Mutating a minibinder against a bacterial relaxase domain protein

Our target is a bacterial protein containing a relaxase/mobilization nuclease domain, and the sequence we use may be just one domain of it. The site is a helical surface together with the loops around it.

Here is the target: MIVKFFNQGKNLNNLGPVRYLLGKEFEREGAILERGSPEVTESLIHSCDYKTKYTSGCLSFTEPLEHFTRSELEYLMDDFEKALLPGLDKSDYDCLWVTHTDKGRLELNFVVPRINLRTGKQLNVYYHAKDESRIDAWKKIQNITFGLHDPDDPANQRQIERNAQYMPESIKASKES

And here is the starting minibinder, 64 residues long: VSKALKQAYKDSIKFLRELQAQGYPVSIHDVYMILKLTAKYKGIKVKDVTLKDMRNYFNKNLKN

Modelled complex:
Amino acid sequence: MIVKFFNQGKNLNNLGPVRYLLGKEFEREGAILERGSPEVTESLIHSCDYKTKYTSGCLSFTEPLEHFTRSELEYLMDDFEKALLPGLDKSDYDCLWVTHTDKGRLELNFVVPRINLRTGKQLNVYYHAKDESRIDAWKKIQNITFGLHDPDDPANQRQIERNAQYMPESIKASKES
Amino acid sequence: VSKALKQAYKDSIKFLRELQAQGYPVSIHDVYMILKLTAKYKGIKVKDVTLKDMRNYFNKNLKN
């Protein structure tokens, strides 16, 4: 798995980030709303007076959606939010999650409006020079824990089997759900 | 987005902070629902809903 941060695109087909992920009328084939409300996320983005209104990106996997249980997806989303927004409670921010499967592999997309809901002020979500090391460390831990392929690691030209003994206990317990 | 609609969204964030300061266990999703319900109750568009309108709707219909 790799973590990508998107530039705030000028040409998301003039749809903005939410409708780019879900379609203009939320009709996009191969898009699955995993978490949040598209209308709420869009409203929060539109409420911003400053130039950079959101941060977006994805967790990009070589593995297909069917490789993951619901509990594994929920863990990844929760734990990524903690790594991205250290020291914030879930009530302090909004995060939309949308799965794409149209490439035959899992892309777990996120959109975070750059507003702190507790303070009403601009939220700093990701600054590359500050946050790269923390996000890279998080990525490496997840790849080991879940036995995921990391295409940025030259050593991963050999196949790496998923090792269940590295999985968090909560994920092991939920495999049957 | 119109100037009026942008103001309605800003007012929703302000209303969230007001309700949380009063001890109500509400999220931004709950406040966005109040915004939409207020528009429907008054027969007006979301962009025309004011902070006062949301307060009045909450106090009349949702406050214990």
């Amino acid at each position: 798995m790799i973590v990508k941060f998107f530039n705030q695109g000028k040409n998301l087909n003039n749809l903005g980030p939410v409708r780019y992920l879900l379609g203009k009328e939320f009709e996009r084939e191969g898009a699955i709303l995993e978490r949040g409300s598209p209308e709420v996320t869009e409203s929060l983005i539109h409420s911003c007076d400053y130039k950079t209104k959101y941060t977006s990106g994805c967790l990009s996997f070589t593995e297909p959606l069917e490789h993951f249980t619901r509990s594994e997806l929920e863990y990844l989303m929760d734990d990524f939010e903690k790594a991205l927004l250290p020291g914030l409670d879930k009530s302090d921010y909004d995060c939309l999650w949308v799965t794409h499967t149209d490439k035959g592999r899992l892309e777990l997309n996120f959109v975070v409006p750059r507003i702190n809901l507790r303070t009403g002020k601009q939220l700093n979500v990701y600054y590359h020079a500050k946050d790269e090391s923390r996000i890279d460390a998080w990525k490496k831990i997840q790849n080991i824990t879940f036995g995921l392929h990391d295409p940025d690691d030259p050593a991963n030209q050999r196949q790496i089997e998923r090792n269940a003994q590295y999985m968090p206990e909560s994920i092991k317990a939920s495999k049957e759900s | 987005v119109s100037k009026a609609l942008k103001q309605a969204y800003k007012d929703s964030i302000k209303f969230l902070r007001e309700l949380q300061a009063q001890g109500y266990p509400v999220s931004i999703h709950d406040v966005y629902m109040i915004l939409k319900l207020t528009a429907k109750y008054k027969g007006i568009k979301v962009k025309d809903v004011t902070l006062k309108d949301m307060r009045n709707y909450f106090n009349k219909n949702l406050k214990n």

None of these binders has been made or tested, so every structure and every effect on binding is a prediction.

At the start, the binder's V1 rests against target H46. On the binder's first helix, K6 and K10 form salt bridges with target D49, Y9 lies across target S43, H46 and S47, I13 meets target L44, and R17 reaches target R118 and T119. On its second helix, I28, H29 and Y32 gather around target V40, while K36 pairs with target E39. All mutations are in the binder, and each design is compared with the best one so far, which we call the template.

1. We begin with I13→K + I28→E, and the predicted effect is strongly negative. In the template, both isoleucines touch target L44, and I28 also covers target V40 and L117. The variant cannot be placed reliably on the target. Burying charges against this greasy patch is probably costly, though we cannot divide the cost between the two.

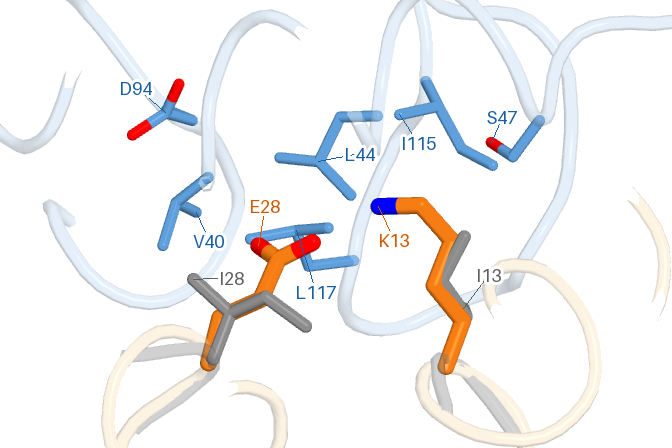
I13→K + I28→E is laid onto the template's pose near target V40, L44 and L117, with old side chains gray, new ones orange and target residues blue. Throughout, dashed lines are the polar contacts of just the one model drawn; only those that persist from model to model count as bonds in the text.

2. With K6→H + Y32→K, the predicted effect is negative. Besides its salt bridge, K6 hydrogen-bonds to the backbone of target C48, while Y32 spreads over target E39, V40 and S43. No dependable pose emerges, but a short, mostly neutral histidine may miss lysine's partners, and lysine lacks tyrosine's broad face.

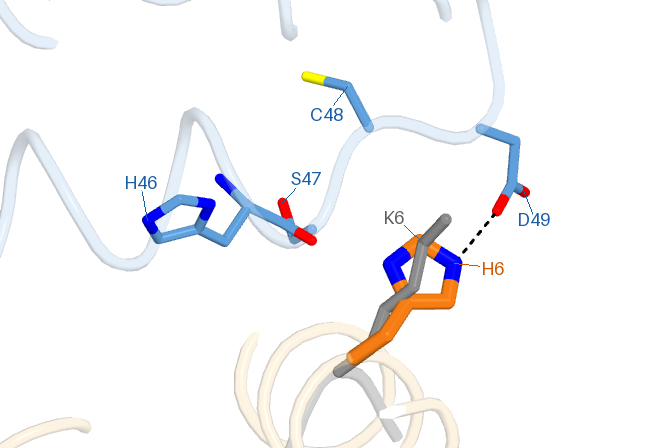
K6→H is shown beside target H46, S47, C48 and D49.

3. V1→H + K6→L has a strongly negative predicted effect. It changes the residue resting on target H46 and removes the amine that engages target C48 and D49. Leucine's side chain can make neither polar interaction, which may matter, but the binding geometry is uncertain and either mutation could be responsible.

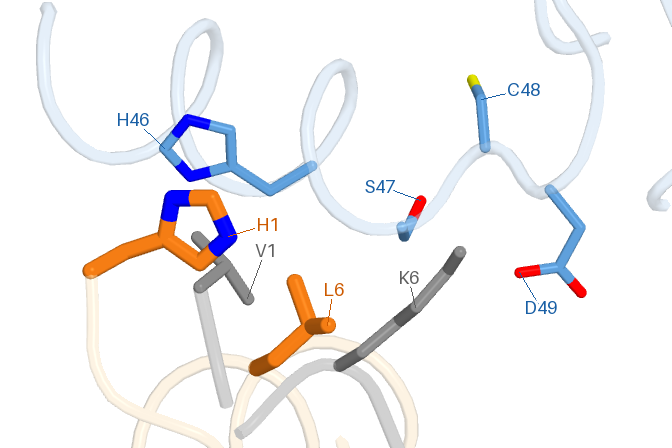
V1→H + K6→L appears with target H46 through D49.

4. Next comes I13→V + I28→V, whose predicted effect is strongly positive. Each side chain loses one carbon and stays hydrophobic. V28 still covers target V40, L44 and L117, while position 13 shifts from target L44 to I115. The binder's R17 also gains a hydrogen bond to the backbone of target R118. Perhaps the smaller side chains let the helices settle more comfortably. We carry both valines forward as the new template.

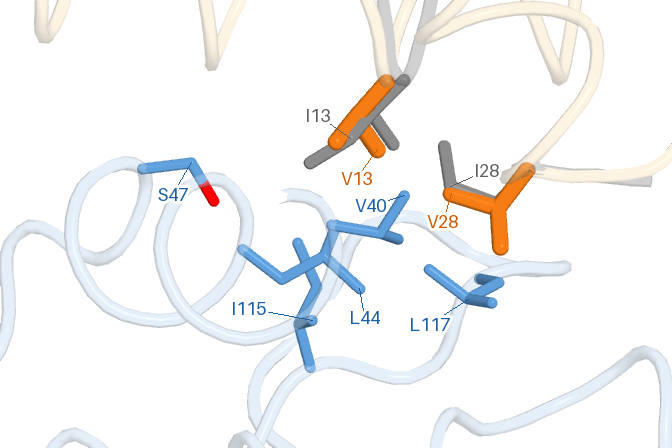
I13→V + I28→V is shown among target V40, L44, I115 and L117.

5. For V1→L + V28→Y, the predicted effect is negative. Leucine keeps the contact with target H46. Tyrosine still touches target V40 and L44 and adds a hydrogen bond to S43, but gives up L117. Elsewhere, binder K10 gains contact with target D49, and binder R17 stops resting against target R118. The ring may be too bulky here, and a new hydrogen bond is no guarantee of a better design.

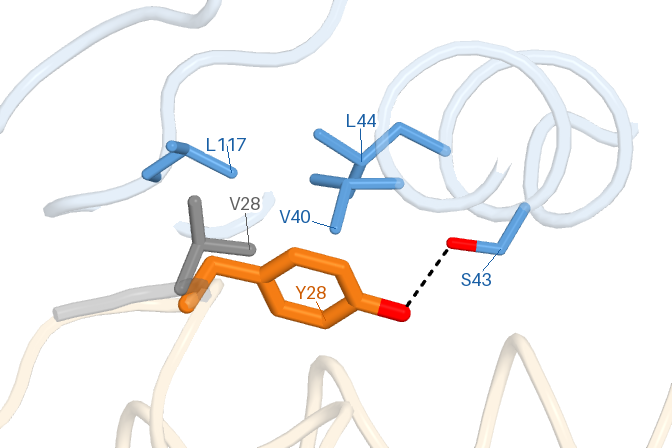
V28→Y is drawn with target V40, S43, L44 and L117.

6. Y9→H + Y32→R gives a large negative predicted effect. The template's tyrosines come from different helices and meet at target S43, between them covering a stretch from target E39 to S47. The variant has no clear placement. Plausibly, a smaller ring and a flexible charged chain cover that helical surface less well.

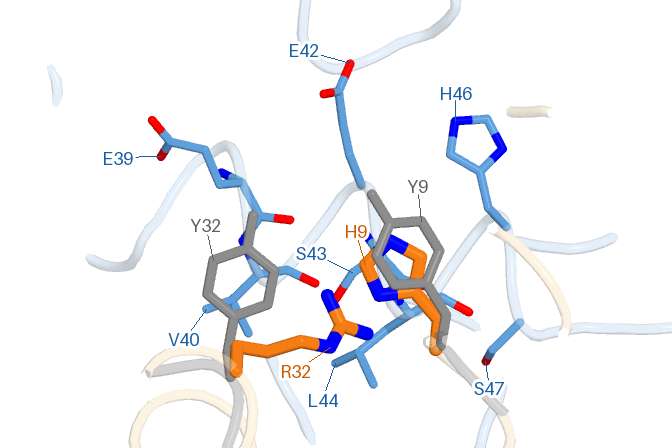
Y9→H + Y32→R is overlaid on the template's pose beside target E39, V40, S43, H46 and S47.

7. Now take Y9→F + R17→K: the predicted effect is strongly negative. Both look conservative, yet the model cannot settle on a pose. Position 9 loses its hydroxyl beside the target helix. Position 17 loses the arginine that hydrogen-bonds to the backbone of target R118 and T119. This pair alone cannot tell us which loss matters.

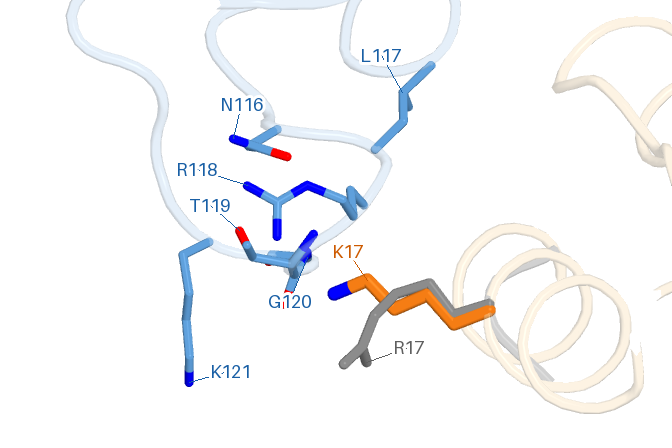
R17→K is laid onto the template's pose along target N116 through K121.

8. The predicted effect of V28→E + Y32→D is strongly negative. One carboxylate replaces the valine on target V40, L44 and L117, and another replaces the ring next to target E39. Burial of charge and repulsion between acids are reasonable suspects, although there is no trustworthy pose to check them against.

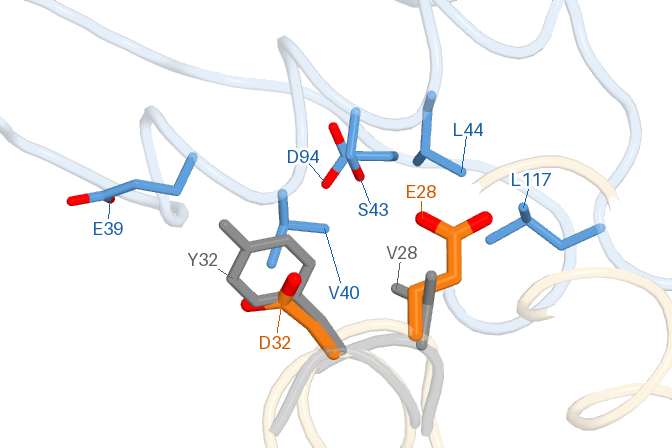
V28→E + Y32→D is superimposed on the template's pose near target E39, V40, L44 and L117.

9. Y9→S + H29→E comes out strongly negative in the prediction. In the template, Y9 spans target S43, H46 and S47, and H29 lies against target G36, S37 and V40. The variant's position is unresolved. Serine is probably too small to stand in for the ring, but we cannot separate its effect from the glutamate's.

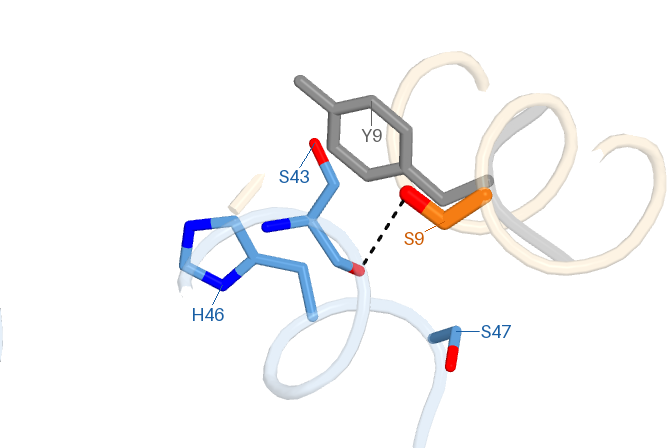
Y9→S is shown with target S43, H46 and S47.

10. With L16→M + R17→P, we get a large negative predicted effect. L16 only grazes target L117, whereas R17 runs along the target loop from R118 to G120. No reliable complex is modelled. Proline cannot donate arginine's hydrogen bonds and tends to disrupt helices, so it is the likelier culprit.

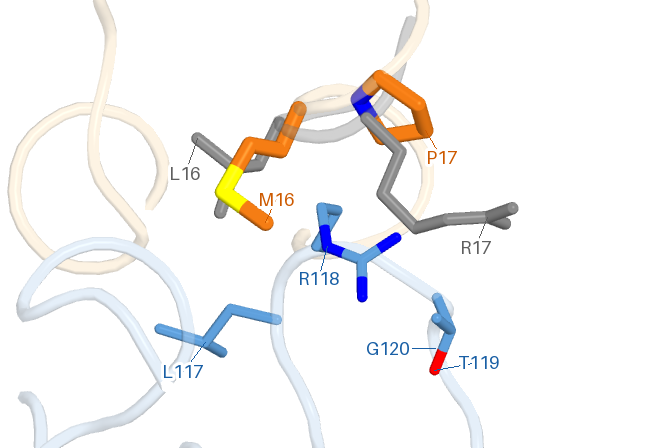
L16→M + R17→P is placed on the template's pose beside target L117 through G120.

11. Y9→F + V13→I has a strongly negative predicted effect. Locally, little seems lost: F9 keeps the tyrosine's neighbours, and I13 touches both L44 and I115 on the target. One helical turn further on, however, binder R17 loses its hydrogen bonds to target R118 and T119. This echoes design 4 in reverse and suggests that bulk at position 13 displaces the arginine, though the missing hydroxyl may contribute too.

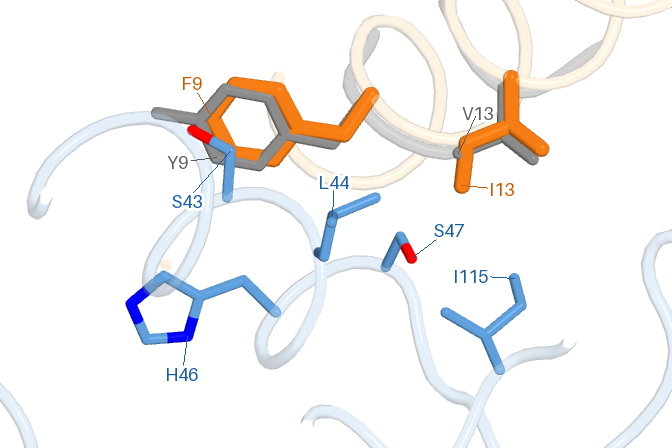
Y9→F + V13→I appears among target S43, L44, H46, S47 and I115.

12. For V1→M alone, the predicted effect is strongly negative. V1 sits at the binder's tip against target H46, and with methionine there the binder finds no convincing pose. That modest contact does not explain so large a change.

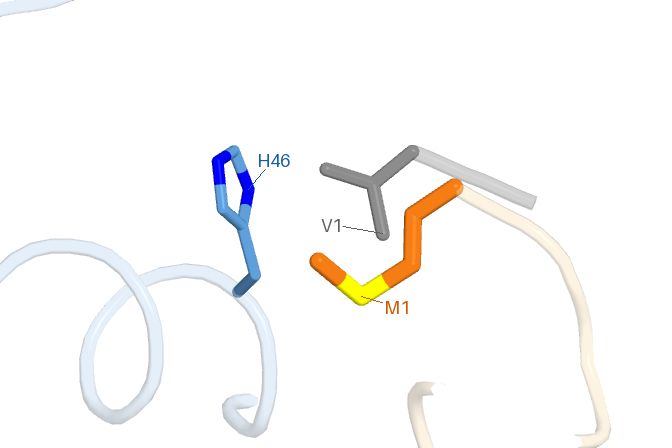
V1→M is drawn next to target H46.

13. Y9→W produces a large negative predicted effect. Tryptophan holds on to target S43 but loses H46 and S47, and binder R17 loses its hydrogen bond to target R118. The larger ring apparently fits this helix less well and disturbs the interface further along.

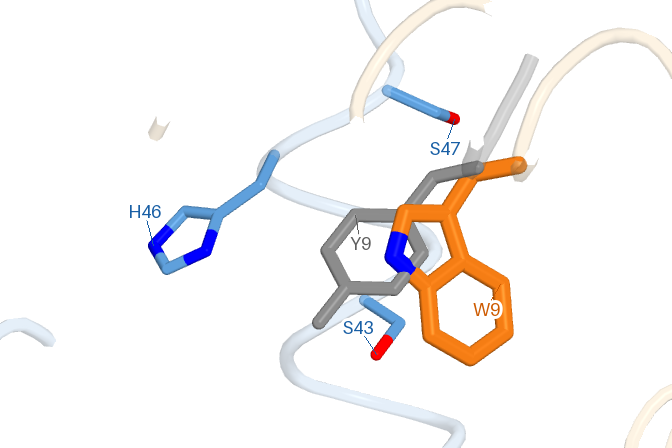
Y9→W is shown against target S43, H46 and S47.

14. When we combine Y9→E + R17→Y, the predicted effect is strongly negative. An acid replaces the ring on the target helix, and a rigid ring replaces the arginine bonded to target R118 and T119. The pose is uncertain, but both interactions probably suffer.

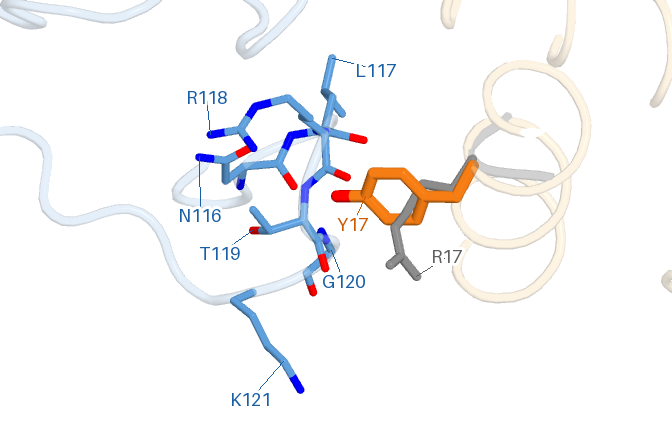
R17→Y is overlaid on the template's pose along target N116 through K121.

15. R17→K by itself has a strongly negative predicted effect, so it could account for design 7 without help from position 9. Again no pose is dependable. Because lysine keeps the charge, the backbone of target R118 and T119 seems to need arginine's reach and its flat array of hydrogen-bond donors.

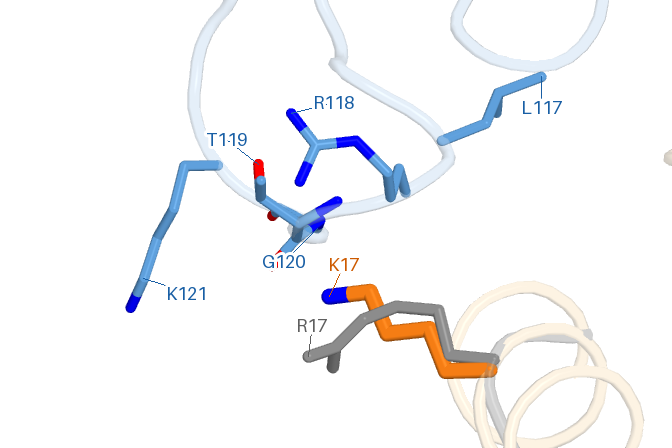
R17→K is set on the template's pose near target L117 through K121.

16. For Q20→R, the predicted effect is strongly positive. The glutamine, on the first helix, has no consistent partner, while arginine lies against target S91 and hydrogen-bonds to its backbone. Binder L16 now settles onto target L117, although binder R17 loses some packing against target R118. The longer side chain appears to add an anchor at the edge of the site. This design becomes the template.

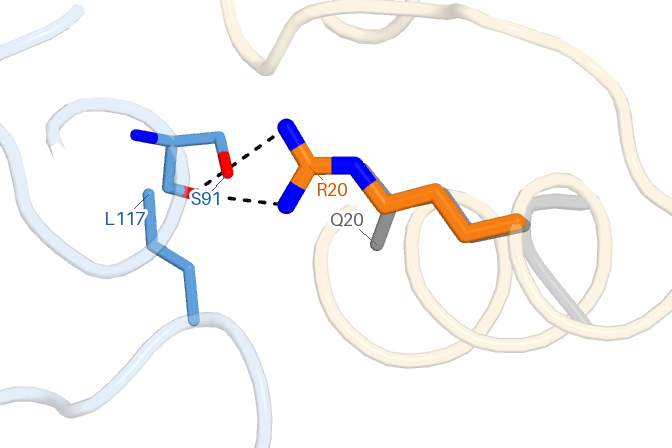
Q20→R is shown with target S91 and L117.

17. S12→M + H29→E has a positive predicted effect. S12, on the first helix, makes no lasting contact, and methionine only brushes target S43 and L44. E29 gives up histidine's contacts with target G36, S37 and V40 and sits near target D94, another acid. These contacts do not explain the gain, and neither mutation can take the credit alone. Both are kept.

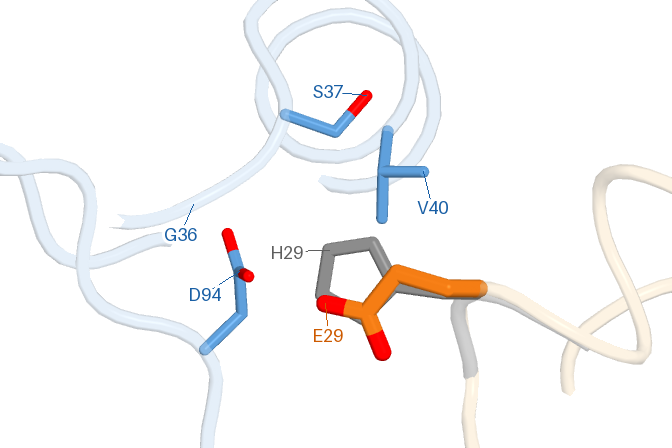
H29→E appears with target G36, S37, V40 and D94.

The best design overall is design 17, which carries S12→M + I13→V + Q20→R + I28→V + H29→E. Relative to the start, the predicted effect is strongly positive, and the interface is modelled with confidence.

Here is its sequence: VSKALKQAYKDMVKFLRELRAQGYPVSVEDVYMILKLTAKYKGIKVKDVTLKDMRNYFNKNLKN

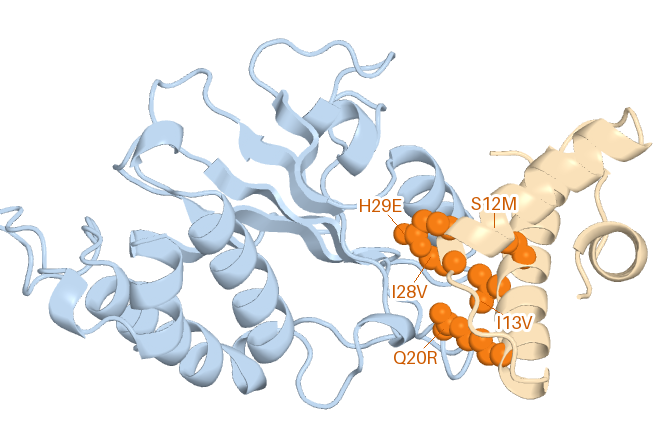
The whole final complex shows the target in pale blue and the binder in pale orange, with side chains that differ from the start as orange spheres.

So what does this target want from a binder? Over its V40, L44, I115 and L117, the predictions favor compact hydrophobic side chains: valines at binder positions 13 and 28, taken together, with L16 alongside. Along the target helix around S43, they favor tyrosines at binder positions 9 and 32. They also favor arginines at 17 and 20, donating hydrogen bonds to the target backbone at R118, T119 and S91. At the other end, the best design keeps V1 on target H46, and K6 and K10 paired with target D49. Binder M12 and E29 are favored as a pair, for reasons that remain unclear.

The clearest things to avoid in the binder, each predicted from a single mutation, are lysine at 17, tryptophan at 9 and methionine at 1. Paired mutations also argue, less directly, against charges at 13, 28 or 32, a bulky ring at 28, proline at 17 and giving up the lysine at 6.